Scientist: The target is hydrogenase maturation factor HypA from a Calditrichota bacterium: MHELSICQSIFQSLEENFPETELRHLSEIHLQIGVLSGVEPGYLQNAFELVIAGTQYENVSLTIETRNIIVECHHCGHRFTVEQLRFICPDCGQASSNVVEGNELKVSQIVIEEPDEVSHEKINK

The starting design is a 66-residue minibinder: GKRSLPFFNNLDEPLFKYNLERYKDNPEARKFGQKAWDKAEKLPEPERREQKGKAIIDFMIYILSQ

Backbone model:
Amino acid sequence: MHELSICQSIFQSLEENFPETELRHLSEIHLQIGVLSGVEPGYLQNAFELVIAGTQYENVSLTIETRNIIVECHHCGHRFTVEQLRFICPDCGQASSNVVEGNELKVSQIVIEEPDEVSHEKINK
Amino acid sequence: GKRSLPFFNNLDEPLFKYNLERYKDNPEARKFGQKAWDKAEKLPEPERREQKGKAIIDFMIYILSQ
């Protein structure tokens, strides 16, 4: 399952960019996946759950945002969303594959959940 | 409490390798994709990063044009 290698790359990138003192409190990973990337979100979610099982990250959630394919038509300059992989400009009717969005595979943010300070209420019996 | 940290980390190389394997039964597409990627790798930054993204687009468009 090659989605496992994508998941491993995500954690490698996090470990290269954030100190362990933050990553031990990692709560959420937000990922953007473009339709043109070829990566299926459901399969990636399943691979993610396999990768984190039994690790320090076992309670981390993955949130996936799907990004549409946006073309800037090189015949008329209008931007349009590609539907069903049809690269036809709705304004001028000509084919254009000048893709400006939709090929993404990127981590867009993470969420760290640090413990709150302990309340002293129970000390006052 | 919860802190949200922006982190725009591009995973283009893992994505490229993923698609090379996905299309292992299409040697012409794999050759096209590899050629585009290798051409991008020869460039200095920031052009290298930009052209790697374009190589991924071109690879997928090549696939779809068949």

Where does it sit on the target?

Colleague: The structures and binding outcomes here are all computed by a model, not measured. The binder's opening residues pair backbone to backbone with the target strand running from Leu105 to Glu114. Its first helix lies against the target's N-terminal helix and the loop from Ser37 to Val39, while its third helix reaches target Leu36, Phe87 and Val99. Every mutation is on the binder, and each design is compared with the parent, the best design so far.

Scientist: What happens with Arg3His, Leu5Val, Phe8Arg and Tyr18Gln together?

Colleague: They are predicted to be severely damaging. In the parent, Arg3 forms salt bridges with target Glu22 and Glu114, Leu5 rests against target Phe18 and Ile110, and Phe8 against target Ser108. Tyr18 covers target His2, Glu3, Ile6 and Val39 and hydrogen-bonds to Glu3. The mutant has no reliable pose, so the cause is open.

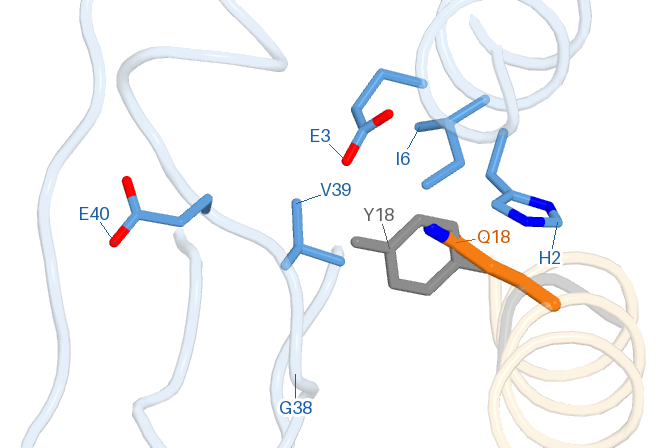
Tyr18Gln near target His2, Glu3, Ile6 and Val39, with the old side chain gray, the new one orange and the target's residues blue. The close-ups each come from a single predicted structure, whose polar contacts are dashed; some don't hold up in repeat predictions, and the text doesn't count them.

Scientist: And Leu11Glu with Leu15Val?

Colleague: The prediction is heavily damaging. Glu11 keeps the leucine's contacts with target Ile10 and Leu105 and adds hydrogen bonds to target Ser9 and Ser13. Val15 still meets target Ser37 and Leu105. Burying a charge beside nonpolar side chains may cost more than those bonds repay, and valine may fill its space less well.

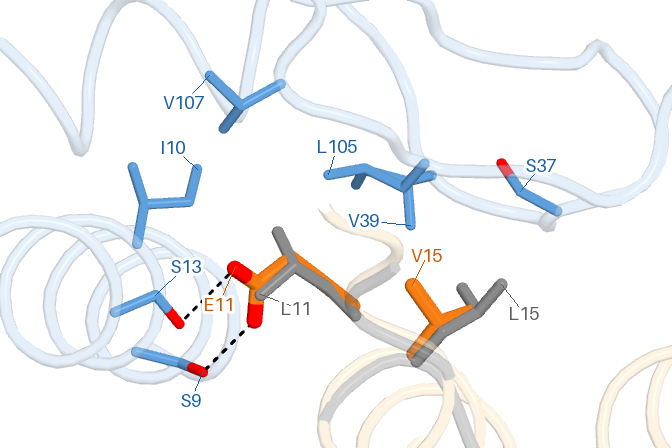
Leu11Glu and Leu15Val with target Ser9, Ile10, Ser13, Ser37 and Leu105.

Scientist: What about Leu11Ile with Leu15Ala?

Colleague: This is also predicted to be very damaging, and the model cannot place the binder with confidence. Both parent leucines lean on target Leu105. Isoleucine branches closer to the backbone and alanine is much smaller, so the pair may no longer fit around it.

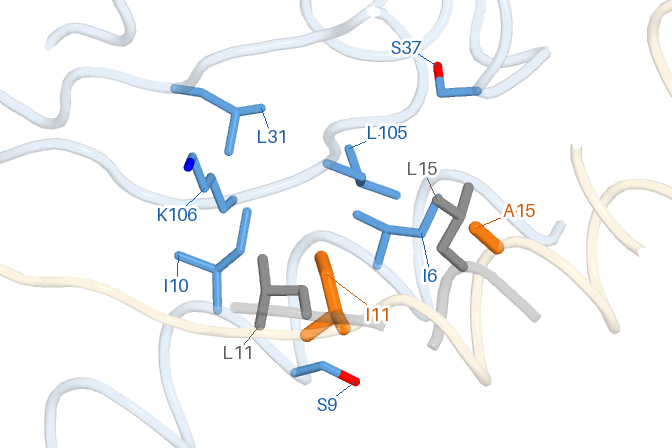
Leu11Ile and Leu15Ala near target Ile10, Ser37 and Leu105.

Scientist: Suppose both become valine, Leu11Val and Leu15Val?

Colleague: That comes out as strongly damaging, again without a dependable pose. Valine is nonpolar but shorter than leucine, which suggests that reach and shape matter around target Leu105, though the two positions cannot be separated.

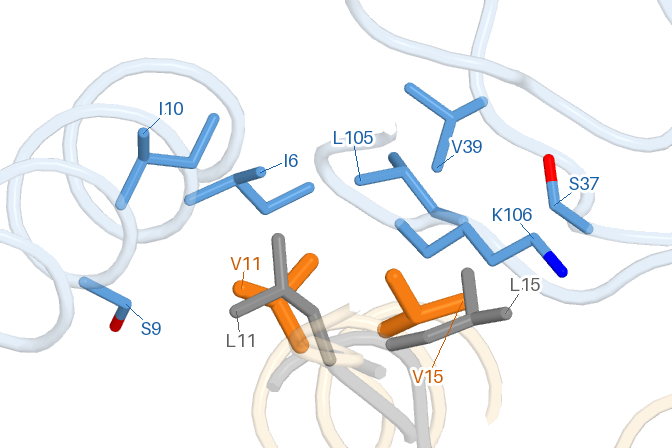
Leu11Val and Leu15Val near target Ile10, Ser37 and Leu105.

Scientist: How do Asn10Asp and Met60Tyr fare?

Colleague: The model finds them highly damaging. The parent's Asn10 only grazes target Leu105 and Lys106, while Met60 lies against target Leu36. One mutation adds a negative charge and the other a rigid ring, but with no trustworthy pose, neither can be singled out.

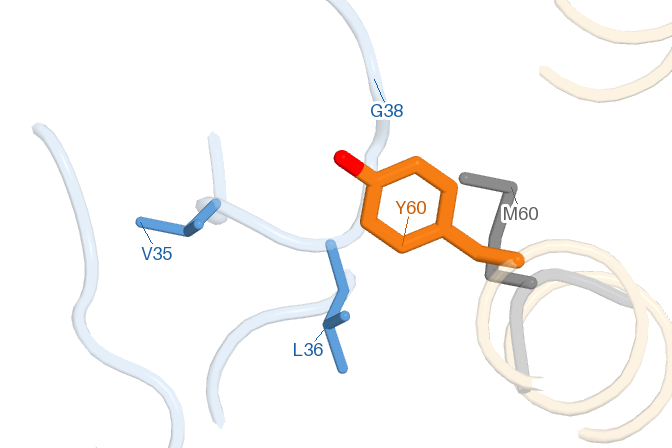
Met60Tyr near target Val35, Leu36 and Gly38.

Scientist: What do Leu5Ile and Arg22Lys do?

Colleague: They are predicted to be advantageous, and this design becomes the parent. Ile5 keeps the packing against target Phe18 and Ile110, and Lys22 keeps the hydrogen bond to the backbone of target Gly38. Binder Ser4 loses its bond to target Gln109, and binder Leu11 its contact with target Ile10, so the contacts don't explain the gain. Isoleucine's preference for strands may help.

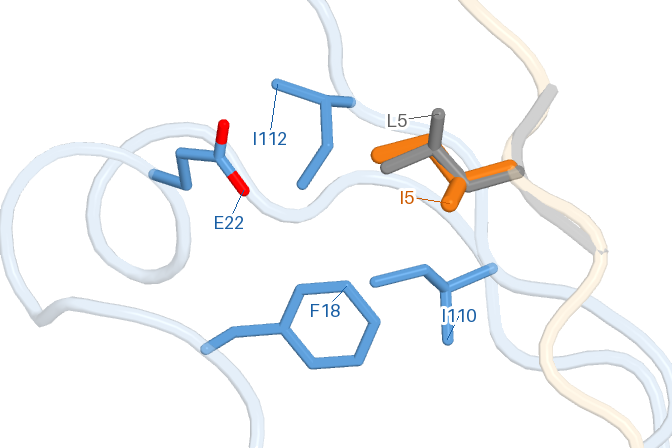
Leu5Ile among target Phe18, Ile110 and Ile112.

Scientist: On that parent, what about Leu11Tyr and Tyr18Leu?

Colleague: The pair is predicted to be badly damaging. Tyr11 spreads over target Ser9, Ile10, Lys106 and Val107 and hydrogen-bonds to target Ser13, which binder Asn9 no longer does. Leu18 gives up target Ile6 and Val39 and the bond to target Glu3. The loss at 18 may outweigh the added contacts, or the ring at 11 may crowd its site.

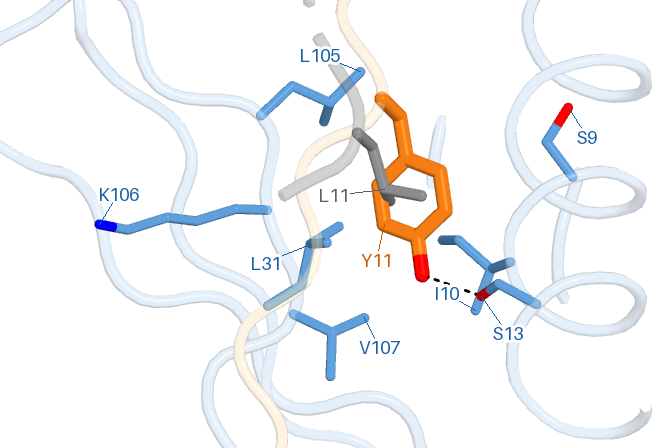
Leu11Tyr with target Ser9, Ile10, Ser13, Leu105 and Val107.

Scientist: And Leu11Met with Tyr18Phe?

Colleague: Strongly damaging, by the prediction. Met11 keeps target Leu105 and adds target Ser9 and Ile10. Phe18 retains the tyrosine's packing but has no hydroxyl to bond with target Glu3. That points to the hydroxyl, although methionine could contribute, and binder Gly53 and Ile61 also lose contacts with target Asn103 and Leu36, respectively.

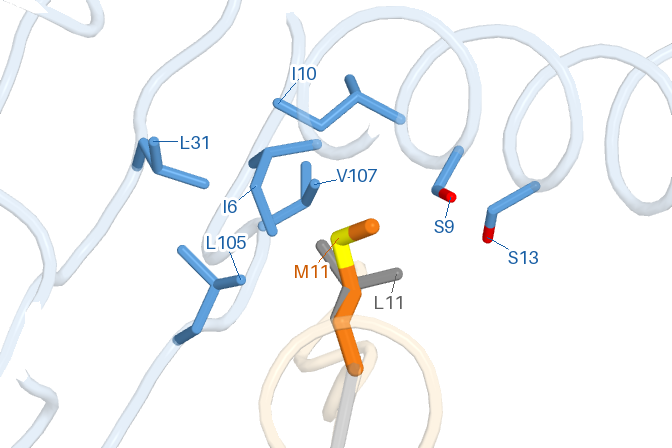
Leu11Met with target Ser9, Ile10 and Leu105.

Scientist: What comes of Ile5Leu, Pro14Ile, Asn19Leu and Met60Pro?

Colleague: The set is predicted to be severely damaging, and no credible pose emerges. The parent's Pro14 sits against target Ser9, and its Asn19 hydrogen-bonds to the backbone of target Ser37, which a leucine side chain cannot do. Proline at 60 could also disrupt the binder's third helix. Leu5 merely restores the starting residue.

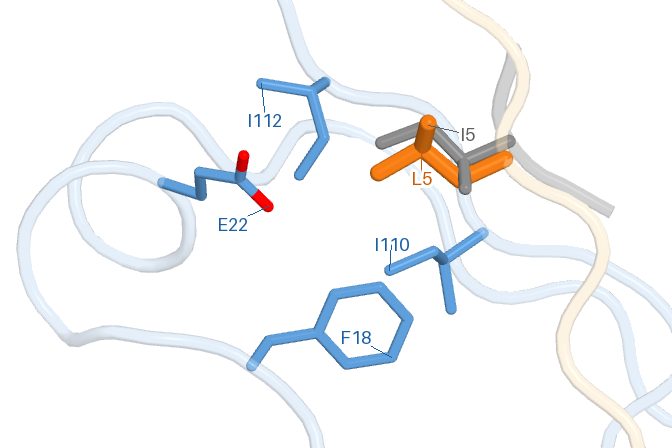
Ile5Leu near target Phe18, Ile110 and Ile112.

Scientist: How about Gly1Arg with Leu15Ile?

Colleague: The predicted effect is damaging, though less drastically. Arg1 makes the same backbone bonds as glycine to target Glu114 and Asp116, with no salt bridge to either. Ile15 still touches target Ser37 and Leu105, and binder Leu11 regains target Ile10. The contacts offer no explanation, though isoleucine suits a helix less well than leucine.

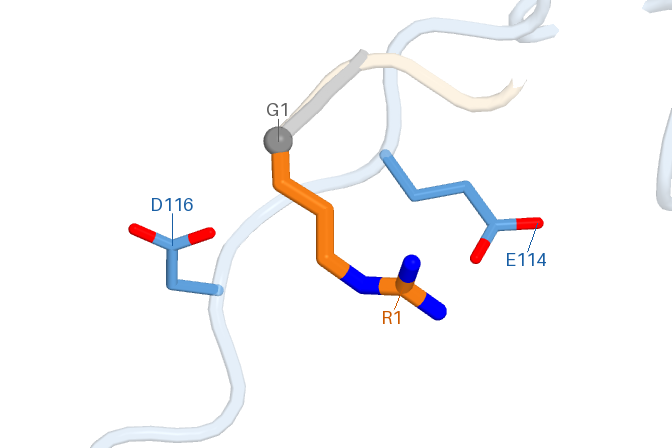
Gly1Arg beside target Glu114 and Asp116.

Scientist: What if Leu11Tyr is paired with Tyr18Thr?

Colleague: That is computed to be very damaging. Tyr11 again makes broad contact and replaces binder Asn9 in bonding to target Ser13. Thr18 touches target His2 and Ile6 and bonds to target Ser5, but loses target Glu3 and Val39. A short hydroxyl side chain may be a poor substitute for tyrosine, though Tyr11 could also be responsible.

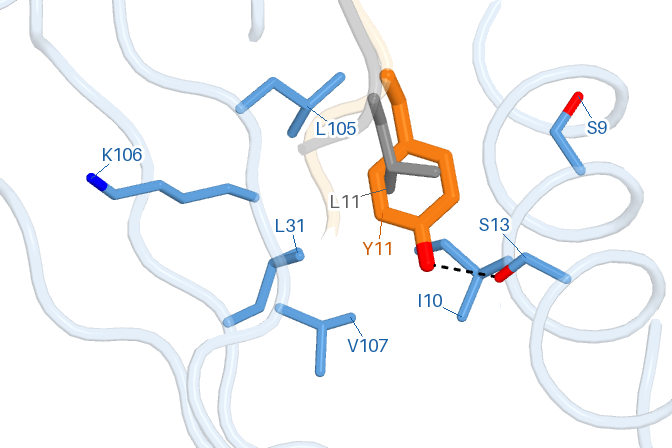
Leu11Tyr among target Ser9, Ile10, Ser13, Leu105 and Lys106.

Scientist: And Pro6Ala, Tyr18Gln, Lys22Leu and Leu64Ile?

Colleague: Together they are predicted to be heavily damaging, leaving the pose uncertain. In the parent, Pro6 only brushes the target and Leu64 meets target Leu85. Gln18 removes the aromatic ring, and Leu22 cannot make lysine's bond to target Gly38, so those two are plausible causes.

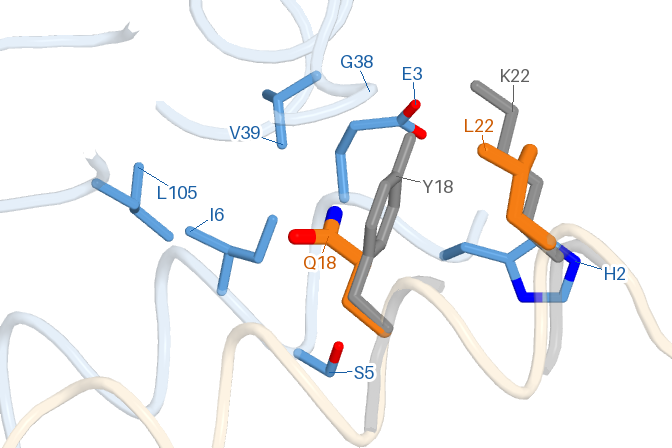
Tyr18Gln and Lys22Leu, with the variant laid onto the parent's pose, near target His2, Glu3, Ile6, Gly38 and Val39.

Scientist: What is the result of Lys2Arg, Phe8Gly, Asn9Lys and Gly53Arg?

Colleague: This combination is predicted to be advantageous and becomes the parent. Arg2 keeps the salt bridge to target Glu28 and the packing on target Val111, but leaves target Glu113. Gly8 trades the ring's contact with target Ser108 for a backbone hydrogen bond to it. Lys9 loses the bond to target Ser13, and Arg53 only skims target Asn103, where glycine's backbone was bonded. Binder Asn10 now meets target Lys106, and binder Leu11 regains target Ile10. Closer strand pairing, or added positive charge against an acidic target, may explain the gain, but no mutation is isolated.

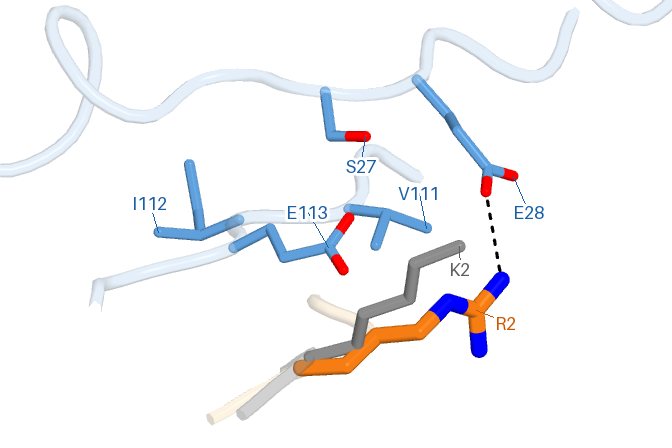
Lys2Arg with target Glu28, Val111 and Glu113.

Scientist: From there, what do Met60Arg and Ile61Leu give?

Colleague: They are predicted to be tolerated, with essentially no change, so the parent stays. Arg60 still lies on target Leu36, bonds to its backbone and adds target Ser37. Leu61 keeps target Phe87 but loses target Leu36 and Ser97. The effects may cancel, or both may be small.

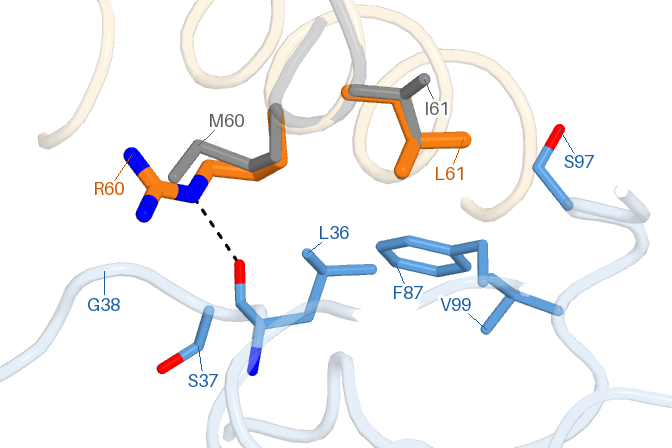
Met60Arg and Ile61Leu with target Leu36, Ser37, Phe87 and Ser97.

Scientist: And Glu21Met with Met60Asp?

Colleague: Here the prediction is strongly damaging. Met21 still touches target His2, and Asp60 target Leu36, but binder Leu11 loses target Ile10 and binder Asn19 its bond to target Ser37. Aspartate is short, charged and poor in helices, so it may cover Leu36 less well than the long chains of methionine or arginine. Met21 could share the blame.

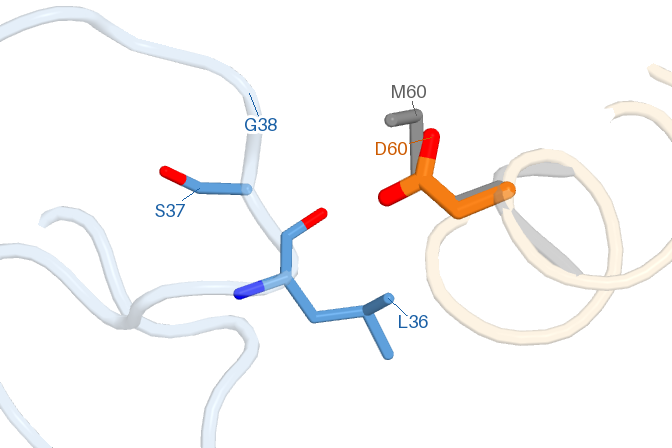
Met60Asp near target Leu36, Ser37 and Gly38.

Scientist: What about Asn10Met with Ile61Leu?

Colleague: The model rates them as tolerated, about level with the parent, which is kept. Met10 extends from target Lys106 to target Glu104, and Leu61 again holds only target Phe87. Since Ile61Leu appears in two neutral designs, isoleucine's other contacts look dispensable.

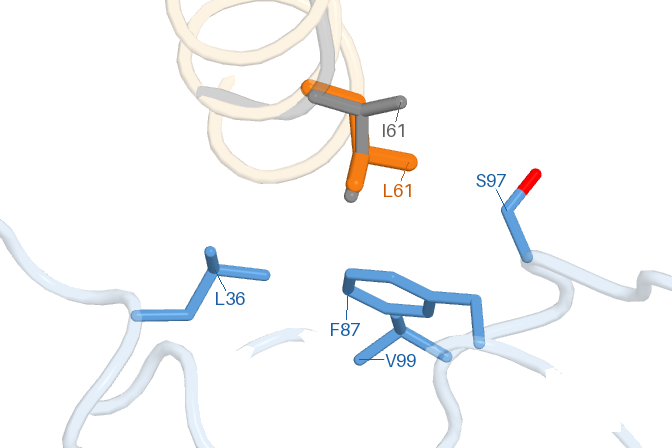
Ile61Leu near target Leu36, Phe87, Ser97 and Val99.

Scientist: And Ser4Ile with Asn10Met?

Colleague: These too are predicted to be tolerated, without a gain, and are not carried forward. Ile4 settles against target Gln109, which serine hardly reaches, and Met10 again adds target Glu104. Nonpolar contact with these polar residues seems to offer little.

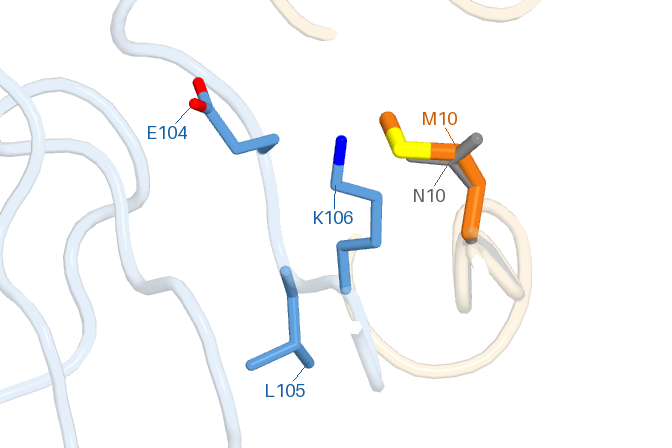
Asn10Met with target Glu104, Leu105 and Lys106.

Scientist: How do Arg3Thr, Ile5Val, Ile57Val and Leu64Tyr turn out?

Colleague: The predicted outcome is tolerated, with little change, and the parent remains. Thr3 loses the salt bridges to target Glu22 and Glu114, and Val5 loses its packing on target Ile110, yet both keep their backbone bonds. Val57 retains target Val99 and Asn103, while Tyr64 adds target Leu36 to Leu85. Strand pairing may matter more than the salt bridges, unless the tyrosine compensates.

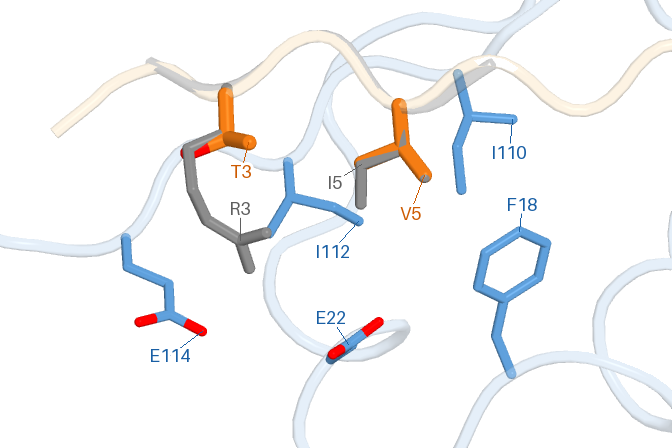
Arg3Thr and Ile5Val with target Phe18, Glu22, Ile110 and Glu114.

Scientist: What about Ile5Met, Gly8Ser, Leu15Glu and Ile61Tyr?

Colleague: They are predicted to be severely damaging, with no convincing pose. Glu15 would put a charge where leucine meets target Leu105, making it a reasonable suspect. However, Met5 and Ser8 alter the pairing strand, and Tyr61 adds bulk near target Phe87, so the cause is unresolved.

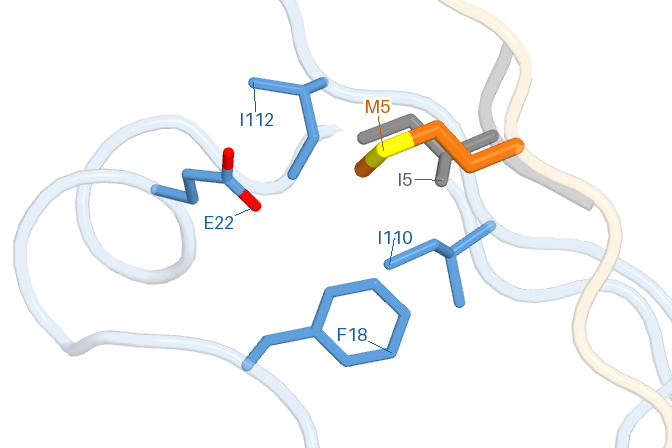
Ile5Met near target Phe18, Ile110 and Ile112.

Scientist: Which design is best overall?

Colleague: The one carrying Lys2Arg, Leu5Ile, Phe8Gly, Asn9Lys, Arg22Lys and Gly53Arg. It is predicted to bind far better than the start, with a confidently modelled interface. Its sequence is: GRRSIPFGKNLDEPLFKYNLEKYKDNPEARKFGQKAWDKAEKLPEPERREQKRKAIIDFMIYILSQ

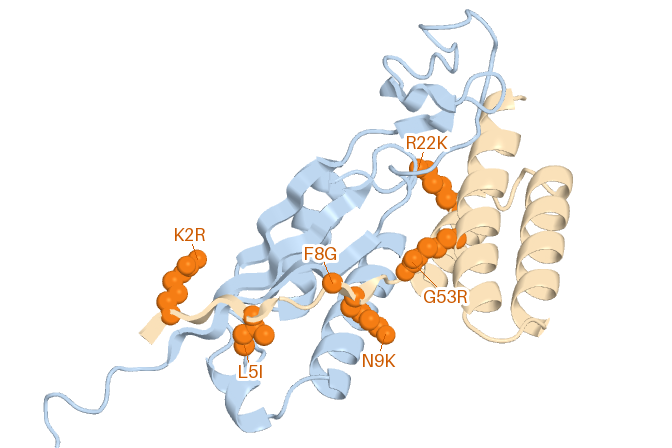
The whole final complex, with the target pale blue, the binder pale orange and side chains that differ from the start as orange spheres.

Scientist: So what does this target want from a binder?

Colleague: The predictions favor a strand whose backbone pairs with the target between Leu105 and Glu114. Along it, they favor a branched nonpolar residue at binder position 5, against target Phe18 and Ile110, and glycine at 8 is part of the best combination. Binder Phe7 lies on target Leu14, Phe18 and Val107, though it is never varied.

They also favor leucines at binder positions 11 and 15, around target Leu105, and tyrosine at 18, with its ring over target Ile6 and Val39 and its hydroxyl at target Glu3. Every design altering one of these fares worse, though always with other mutations present. Hydrogen-bond donors at binder 19 and 22 suit the backbone of target Ser37 and Gly38, and a long, flexible side chain at 60 suits target Leu36. Binder positions 3, 4, 10, 57, 61 and 64 accept some substitutions.

The predictions argue against putting charged or shorter side chains at 11 and 15, removing the ring or hydroxyl at 18, placing aspartate, proline or tyrosine at 60, and assuming that more contacts alone make a better design.